# Substitutions in a nanobody directed at a Bacteroidales PqqD family protein

The nanobody covers a surface of its target, a PqqD family protein from Bacteroidales, made up of β-strands, their adjoining loops and neighbouring helices. Structures and binding changes alike come from computational prediction, and none is measured in the laboratory.

Target sequence: MRIKEEYKVREMAGEHIVVMQGRYGVDMTKVIALNETSLWLWNRLQGREFGTDDVRDLLLGEYDVDAETAERDAQAWVARLKTCNLVEE

Starting nanobody: EVQLVESGGGLVQPGGSLTLSCAASGFKFSENFMAWYRQAPGKKRELVAGITSEDFKIYMDSVKGRFTISRDNAKNSVYLQMNSLRAEDTAVYYCATADKEDEDVGGYVYTPKLWGQGTLVTVSS

The two are predicted to dock like this:
């Protein structure tokens, strides 16, 4: 999967926001805010092909978490991106 | 009763200006994300500008530098100053309030929960 190229992170004085520029399903009214970890993952993964294993490995390498927690959080992060229609397969 | 009421729409020539107002009642919007959306004929409703409870402002690229969103907590109102208007700005403009949803590992989403009835802006010579 890869992050869709039409989405840009906007830095608005203490928040990092992705604003829908294409479809989000058929609902273009949502505004998605990334927390610090999600922004870090986005910046590492934007512009490349990745899978859930890549997200897990990034979390294990940067954060003090065990493998079970990293796997769960990676799956949740990827599921969020898919639900928000932010990735293409 | 919770309501949003827009006003200030009208007919204006290209290059002109309008100020839209949105008055909220029945809730304290100072804690909410407030936004202006627009819907042109035959198009889907789209974000124009938003303002957070901390007064952080978001603009779509098509309006950045021409439109300014602001809020007045004492009047429980949000405003959209529209300058250098173009024919493509013709739309019904909606005020909306959104709450944060799904705070988790990914962050959160602002989802509009309450909409005004809209105010028509027509930019034509």

Numbering is sequential along each chain and follows no antibody scheme. Initially, CDR3 residues Tyr108 and Tyr110 pair with the backbone of target Ala33 and Val31. CDR2 lies against target Met12, Ala13 and Ile17, and the framework meets target Arg10, Val19 and Thr29. All substitutions are in the binder, and each mutant is compared with the current lead, at first the starting nanobody.

## 1. Positions 58, 102 and 111

The combination p.Ile58Asn, p.Asp102Thr and p.Thr111Pro is likely a setback. In the current lead, Ile58 rests against target Met12 and Ile17, Thr111 meets target Lys30, and Asp102 grazes target Arg80. The mutant cannot be placed reliably. Lost hydrophobic contact or a proline-distorted CDR3 could be responsible.

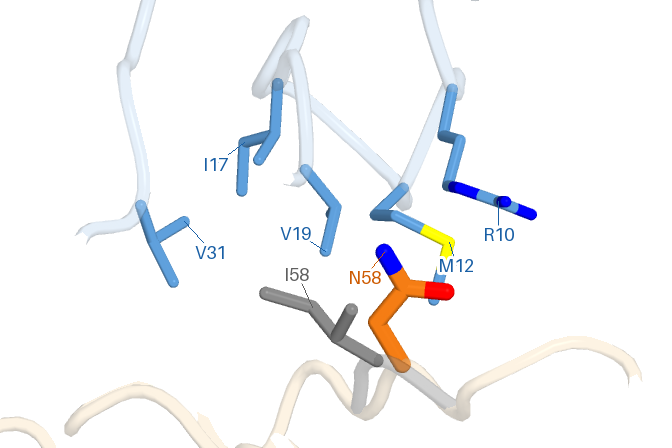
p.Ile58Asn overlaid on the earlier pose near target Met12 and Ile17, with the old side chain gray, the new one orange and target residues blue. Here and below, any dashes link polar atoms that lie close in one sampled model; the discussion ignores those that don't recur across predictions.

## 2. Positions 33, 104 and 110

Introduced into this binder, p.Phe33Leu, p.Asp104Glu and p.Tyr110His are a predicted setback for binding. Binder Phe33 and Asp104 make only marginal contact, whereas Tyr110 lies against target Val31 and pairs with its backbone. Disturbing that position is a plausible cause, but the mutant yields no dependable arrangement to inspect.

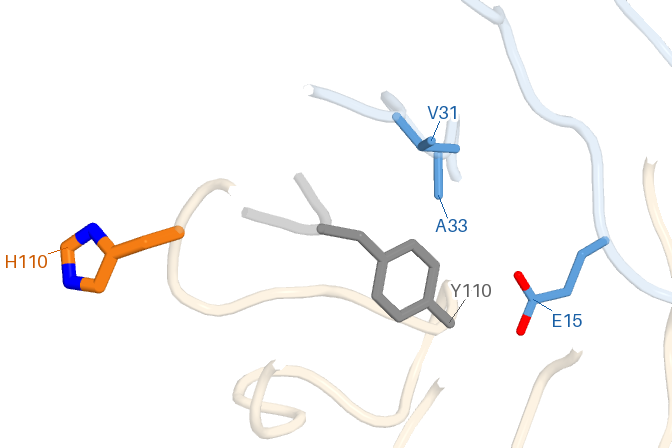
p.Tyr110His overlaid on the earlier pose, with target Glu15, Val31 and Ala33.

## 3. Positions 56, 58 and 98

The mutant carrying p.Phe56Gly, p.Ile58Leu and p.Ala98Leu behaves as an improved binder in the prediction and becomes the current lead. In CDR2, Gly56 gives up close contact with target Ala13, while Leu58 keeps target Met12 and Ile17 and adds Arg10. CDR3 Leu98 just reaches target Val31, and binder Phe33 now meets target Met12. A closer hydrophobic fit around that methionine may explain the shared gain.

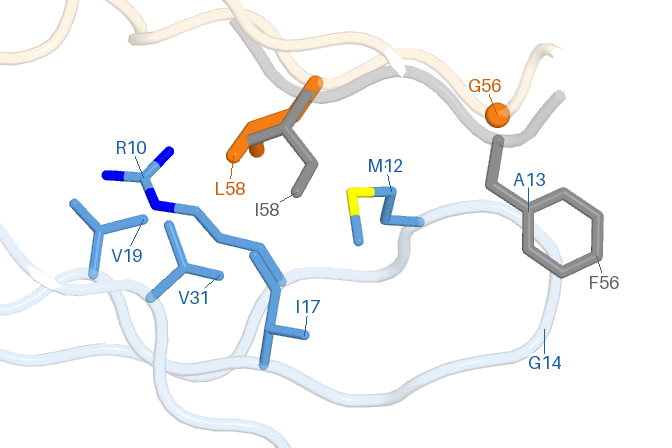
p.Ile58Leu and p.Phe56Gly beside target Arg10, Met12, Ala13 and Ile17.

## 4. Positions 58, 105 and 106

The combination p.Leu58Gln, p.Val105Asp and p.Gly106Gln is likely a wash and is not retained. Binder Gln58 preserves the leucine's contacts and hydrogen-bonds to the backbone of target Glu11, while CDR3 Gln106 reaches target Ala76 and Trp77. These additions may be offset by binder Asp105, which brings a negative charge near target Asp73.

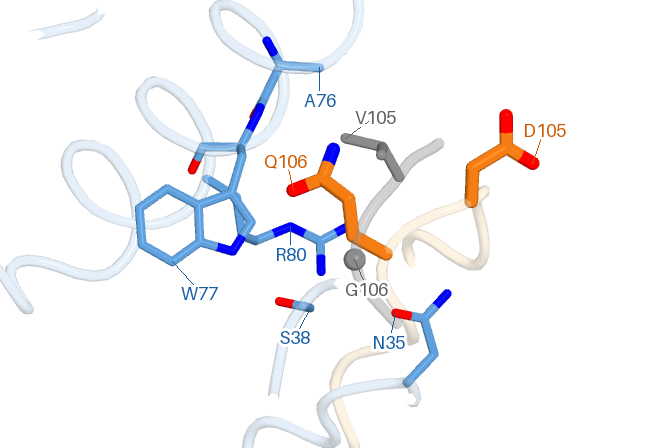
p.Gly106Gln and p.Val105Asp beside target Asn35, Ala76 and Trp77.

## 5. Positions 98, 103, 106 and 107

Introduced together, p.Leu98Ile, p.Glu103Asp, p.Gly106Leu and p.Gly107Pro are an expected setback for binding. Binder Pro107 gains contact with target Ile32, Leu34, Arg80 and Leu81. However, binder Leu106 lacks the glycine's backbone hydrogen bonds to target Asn35, Ser38 and Arg80, and the nanobody shifts. Replacing both flexible glycines may prevent the loop from adopting its earlier shape.

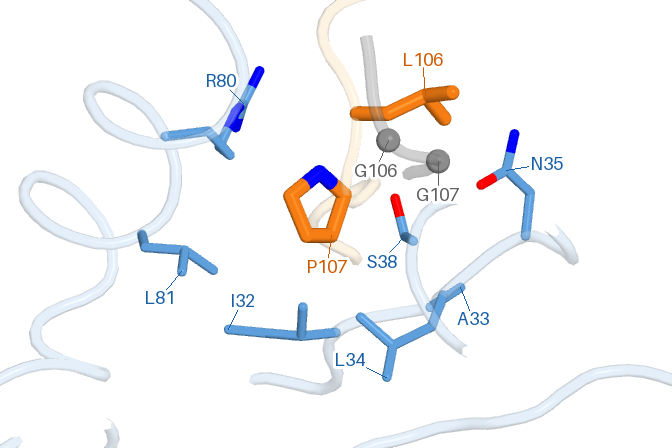
p.Gly107Pro and p.Gly106Leu beside target Leu34, Asn35 and Arg80.

## 6. Positions 106, 108 and 110

The mutant with p.Gly106His, p.Tyr108Phe and p.Tyr110Ile is modelled as a compromised binder. Backbone pairing survives, and binder His106 reaches target Asp73, Ala76 and Trp77. Without the hydroxyl, binder Phe108 cannot hydrogen-bond to target Glu15, and positions 106 and 108 lose their backbone bonds to target Arg80. The individual effects cannot be separated.

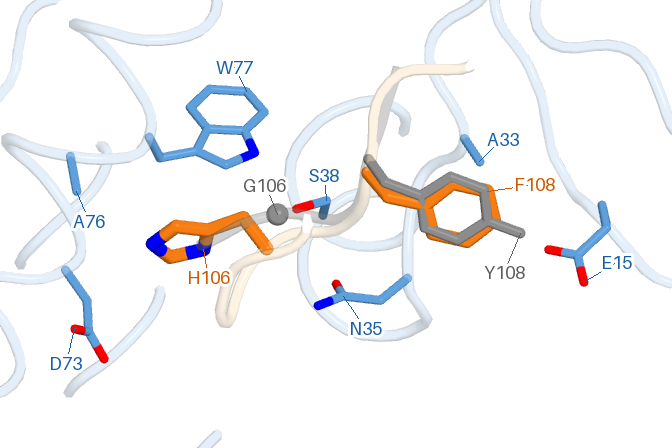
p.Gly106His and p.Tyr108Phe beside target Glu15, Asn35 and Trp77.

## 7. Position 52

The substitution p.Thr52Asn is likely an improvement and is carried forward. Like the threonine, Asn52 in CDR2 sits against target Met12, but it also hydrogen-bonds to that residue's backbone and to target Glu15. The gain belongs to this substitution alone, probably because the amide reaches polar partners that the shorter threonine does not.

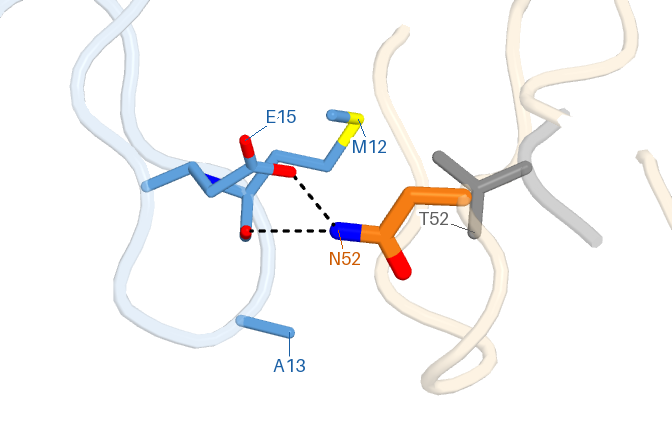
p.Thr52Asn beside target Met12, Ala13 and Glu15.

## 8. Positions 103, 107 and 110

Introduced into the current lead, p.Glu103Thr, p.Gly107Ile and p.Tyr110Trp are a predicted improvement for binding, and all are kept. Where binder Gly107 only skims the surface, Ile107 nestles among target Leu34, Trp77, Arg80 and Leu81, its backbone bonding to the arginine. Binder Trp110 retains backbone pairing with target Val31 but loses the tyrosine's other contacts, and position 103 stays clear of the target. Filling the largely hydrophobic pocket between strand and helix is the likeliest explanation, although it is not isolated.

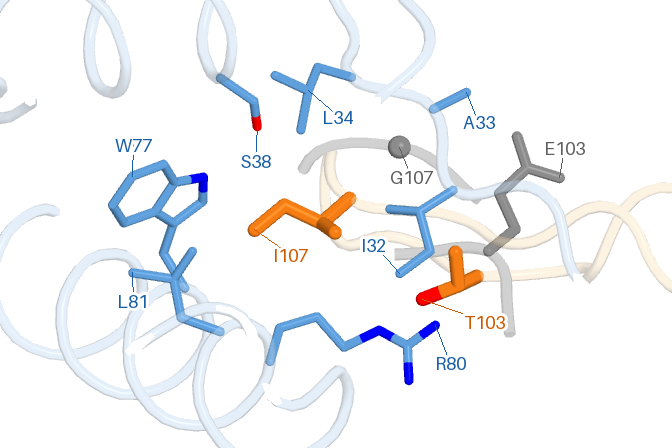
p.Gly107Ile and p.Glu103Thr, with target Leu34, Trp77, Arg80 and Leu81.

## 9. Positions 56, 98 and 107

The mutant carrying p.Gly56Arg, p.Leu98Asp and p.Ile107Arg behaves as a severely compromised binder in the prediction. No reliable complex emerges. In the current lead, Leu98 touches target Val31 and Ile107 occupies the pocket. Charges are presumably costly at both nonpolar sites, particularly an arginine next to target Arg80.

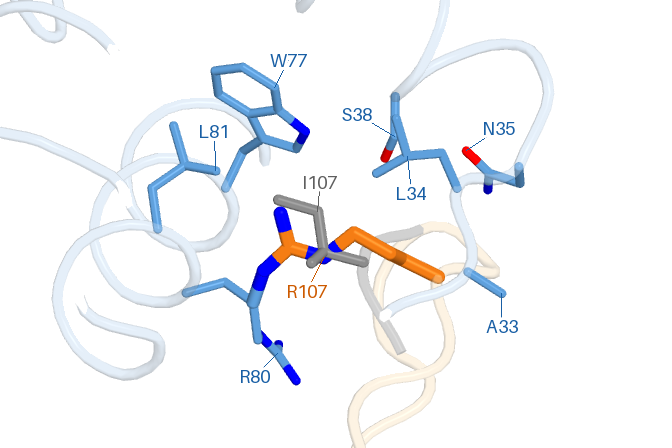
p.Ile107Arg with target Leu34, Trp77, Arg80 and Leu81.

## 10. Positions 50, 101 and 110

The combination p.Gly50Met, p.Glu101Tyr and p.Trp110Thr is likely a setback. CDR2 Met50 adds contact with target Met12 and Val31, and binder Thr110 keeps its backbone pairing. Binder position 101 trades a salt bridge with target Arg80 for contact with target Ala33, though binder Asp102 takes over the bridge. These contacts do not clearly explain the decline.

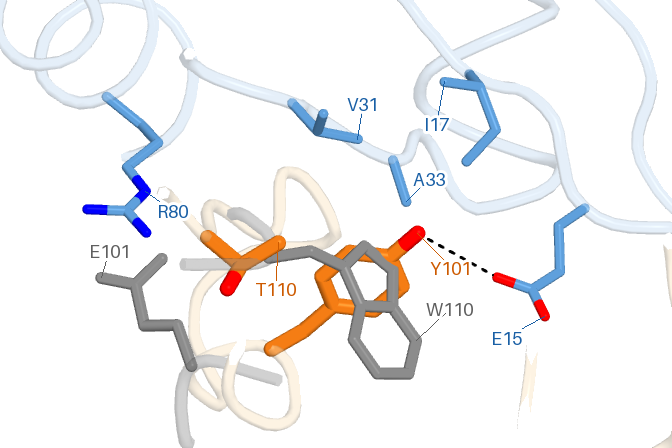
p.Trp110Thr and p.Glu101Tyr beside target Val31, Ala33 and Arg80.

## 11. Positions 33, 105 and 107

Introduced together, p.Phe33His, p.Val105Asp and p.Ile107Phe are a large computed setback for binding. CDR1 His33 loses the phenylalanine's contacts with target Met12 and Val31. Binder Phe107 remains at the pocket but loses the backbone hydrogen bond to target Arg80. A new salt bridge from binder Asp105 to that arginine apparently cannot compensate.

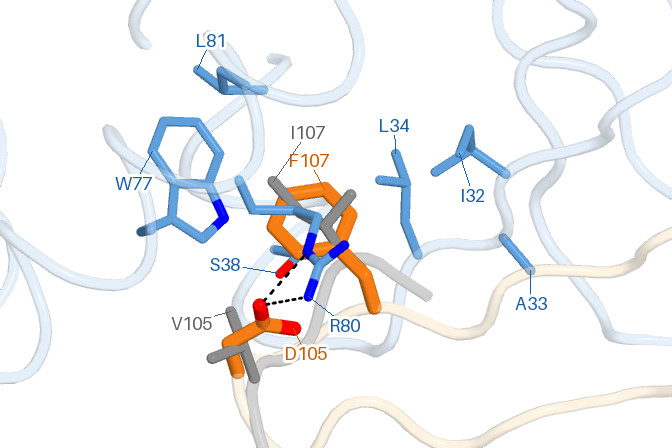
p.Ile107Phe and p.Val105Asp beside target Leu34, Trp77 and Arg80.

## 12. Positions 58, 105 and 107

The mutant with p.Leu58Val, p.Val105Ala and p.Ile107Phe is modelled as a severely compromised binder. Binder Val58 keeps the leucine's partners, and Ala105 stays against the target helix. Binder Phe107 again lacks the backbone bond to target Arg80. Its presence in both this mutant and the previous one suggests that the ring fits poorly.

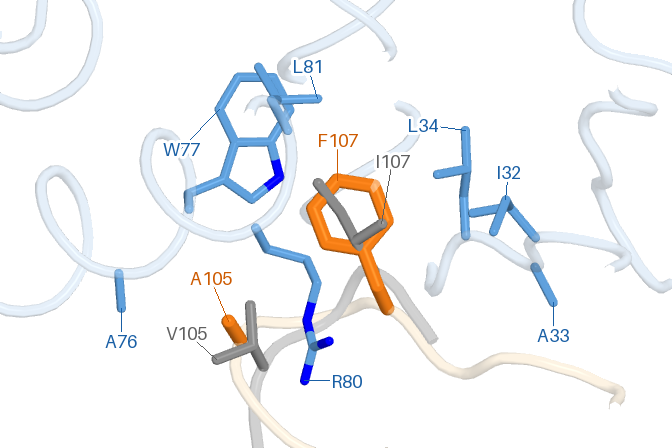
p.Ile107Phe and p.Val105Ala beside target Leu34, Ala76, Trp77 and Arg80.

## 13. Position 107

The substitution p.Ile107Tyr is likely a major setback. Binder Tyr107 gains contact with target Ile32 but loses target Leu81 and the backbone bond to target Arg80. Here the position is isolated. Together with the phenylalanine mutants, this suggests that a bulky, flat ring cannot sit in the pocket while leaving the loop backbone in place.

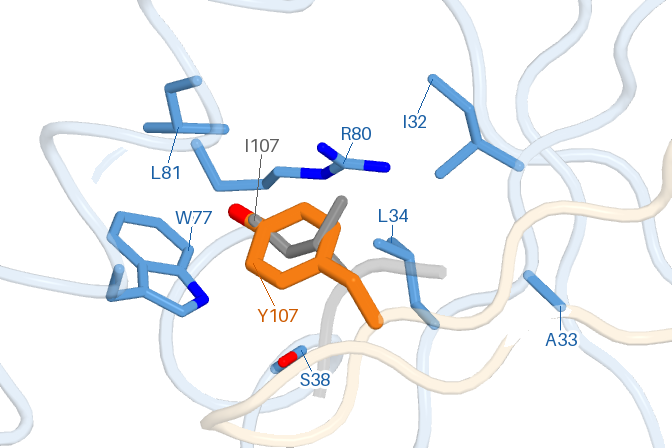
p.Ile107Tyr beside target Ile32, Leu34, Trp77, Arg80 and Leu81.

## 14. Positions 33, 51 and 110

Introduced into this binder, p.Phe33Met, p.Ile51Val and p.Trp110Asp are an expected setback for binding. Binder Met33 preserves contact with target Met12 and Val31, and position 51 is peripheral. Binder Asp110 still pairs with target Val31 but places its carboxylate near target Glu15, so repulsion may contribute.

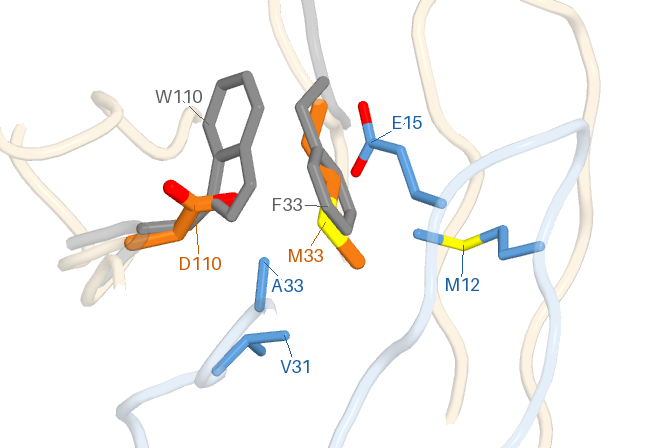
p.Trp110Asp and p.Phe33Met beside target Met12, Glu15 and Val31.

## 15. Positions 57, 106, 108 and 111

The mutant carrying p.Lys57Val, p.Gly106Met, p.Tyr108Trp and p.Thr111Trp behaves as a compromised binder in the prediction. The larger binder side chains add contacts: Met106 with target Thr37 and Trp77, Trp108 with target Leu34 and Asn35, and Trp111 with target Lys30. Meanwhile, the hydrogen bond to target Glu15 and salt bridges to target Lys8 and Arg80 disappear. The added bulk may strain CDR3, but no single cause is evident.

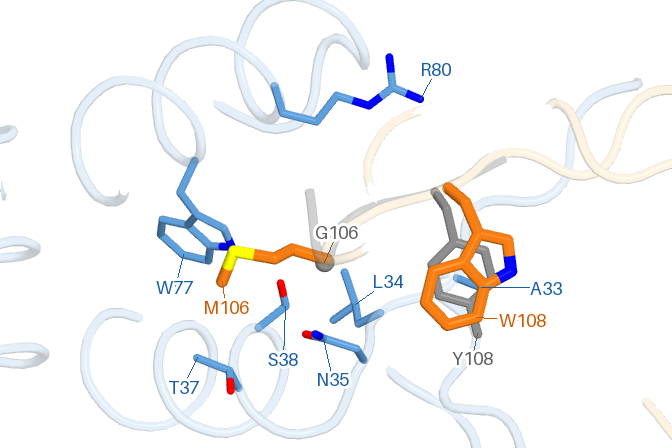
p.Tyr108Trp and p.Gly106Met beside target Leu34, Asn35, Thr37 and Trp77.

## 16. Positions 57, 104, 105 and 108

The combination p.Lys57Leu, p.Asp104Glu, p.Val105Ala and p.Tyr108Thr is likely an improvement and is retained. Unlike the aspartate, binder Glu104 lies against target Arg80 and offers it a backbone hydrogen bond. Binder Ala105 adds contact with target Ala76 and a backbone bond to target Ser38, while binder Leu57 remains peripheral. Binder Thr108 keeps its pairing with target Ala33 but loses target Glu15, so that hydrogen bond appears dispensable. Closer seating of CDR3 against the helices may underlie the collective gain.

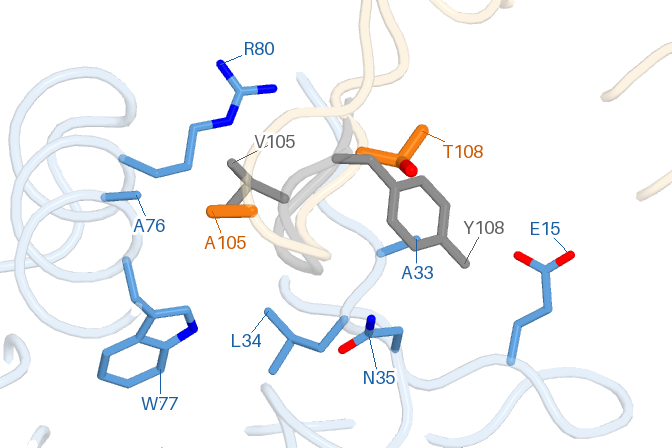
p.Tyr108Thr and p.Val105Ala beside target Glu15, Ala33, Ala76 and Arg80.

## Final design and interface preferences

Mutant 16 is the best design overall and is predicted to bind far better than the starting nanobody. It carries p.Thr52Asn, p.Phe56Gly, p.Lys57Leu, p.Ile58Leu, p.Ala98Leu, p.Glu103Thr, p.Asp104Glu, p.Val105Ala, p.Gly107Ile, p.Tyr108Thr and p.Tyr110Trp.

Final sequence: EVQLVESGGGLVQPGGSLTLSCAASGFKFSENFMAWYRQAPGKKRELVAGINSEDGLLYMDSVKGRFTISRDNAKNSVYLQMNSLRAEDTAVYYCATLDKEDTEAGITVWTPKLWGQGTLVTVSS

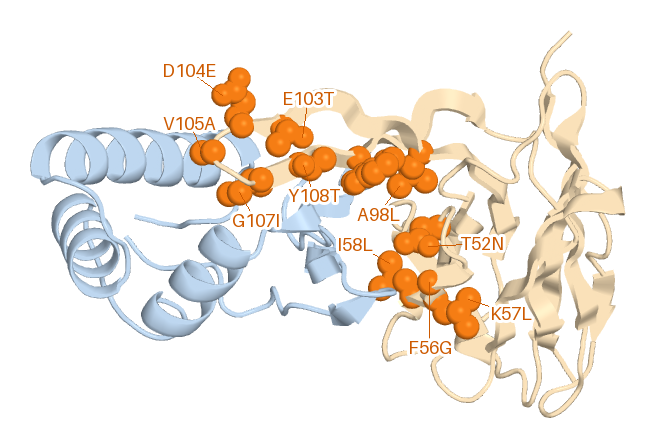
The final complex, with the target pale blue, the binder pale orange and side chains that differ from the start as orange spheres.

The predictions favor a CDR3 whose backbone pairs with target Asn35, Ala33 and Val31 through binder positions 106, 108 and 110, with a branched aliphatic Ile107 set against target Leu34, Trp77 and Arg80. Small residues serve well at binder positions 105, 106 and 108, and every lead has an aromatic residue at 110, although these preferences rest on combined substitutions.

Around target Met12, Ile17 and Val31, the predictions favor hydrophobic binder residues at 33, 58 and 98, together with Asn52, although its hydrogen bonds do not persist in the final model. Acidic binder residues at 61, 101 and 102 complement target Lys8, Arg10, Lys30 and Arg80, and the unchanged framework covers target Val19 and Thr29.

The clearest feature to avoid is an aromatic ring at binder position 107. More tentatively, the predictions disfavor charge at binder positions 98 and 107, an acid at 110 near target Glu15, and bulky nonpolar or aromatic replacements for binder Gly106.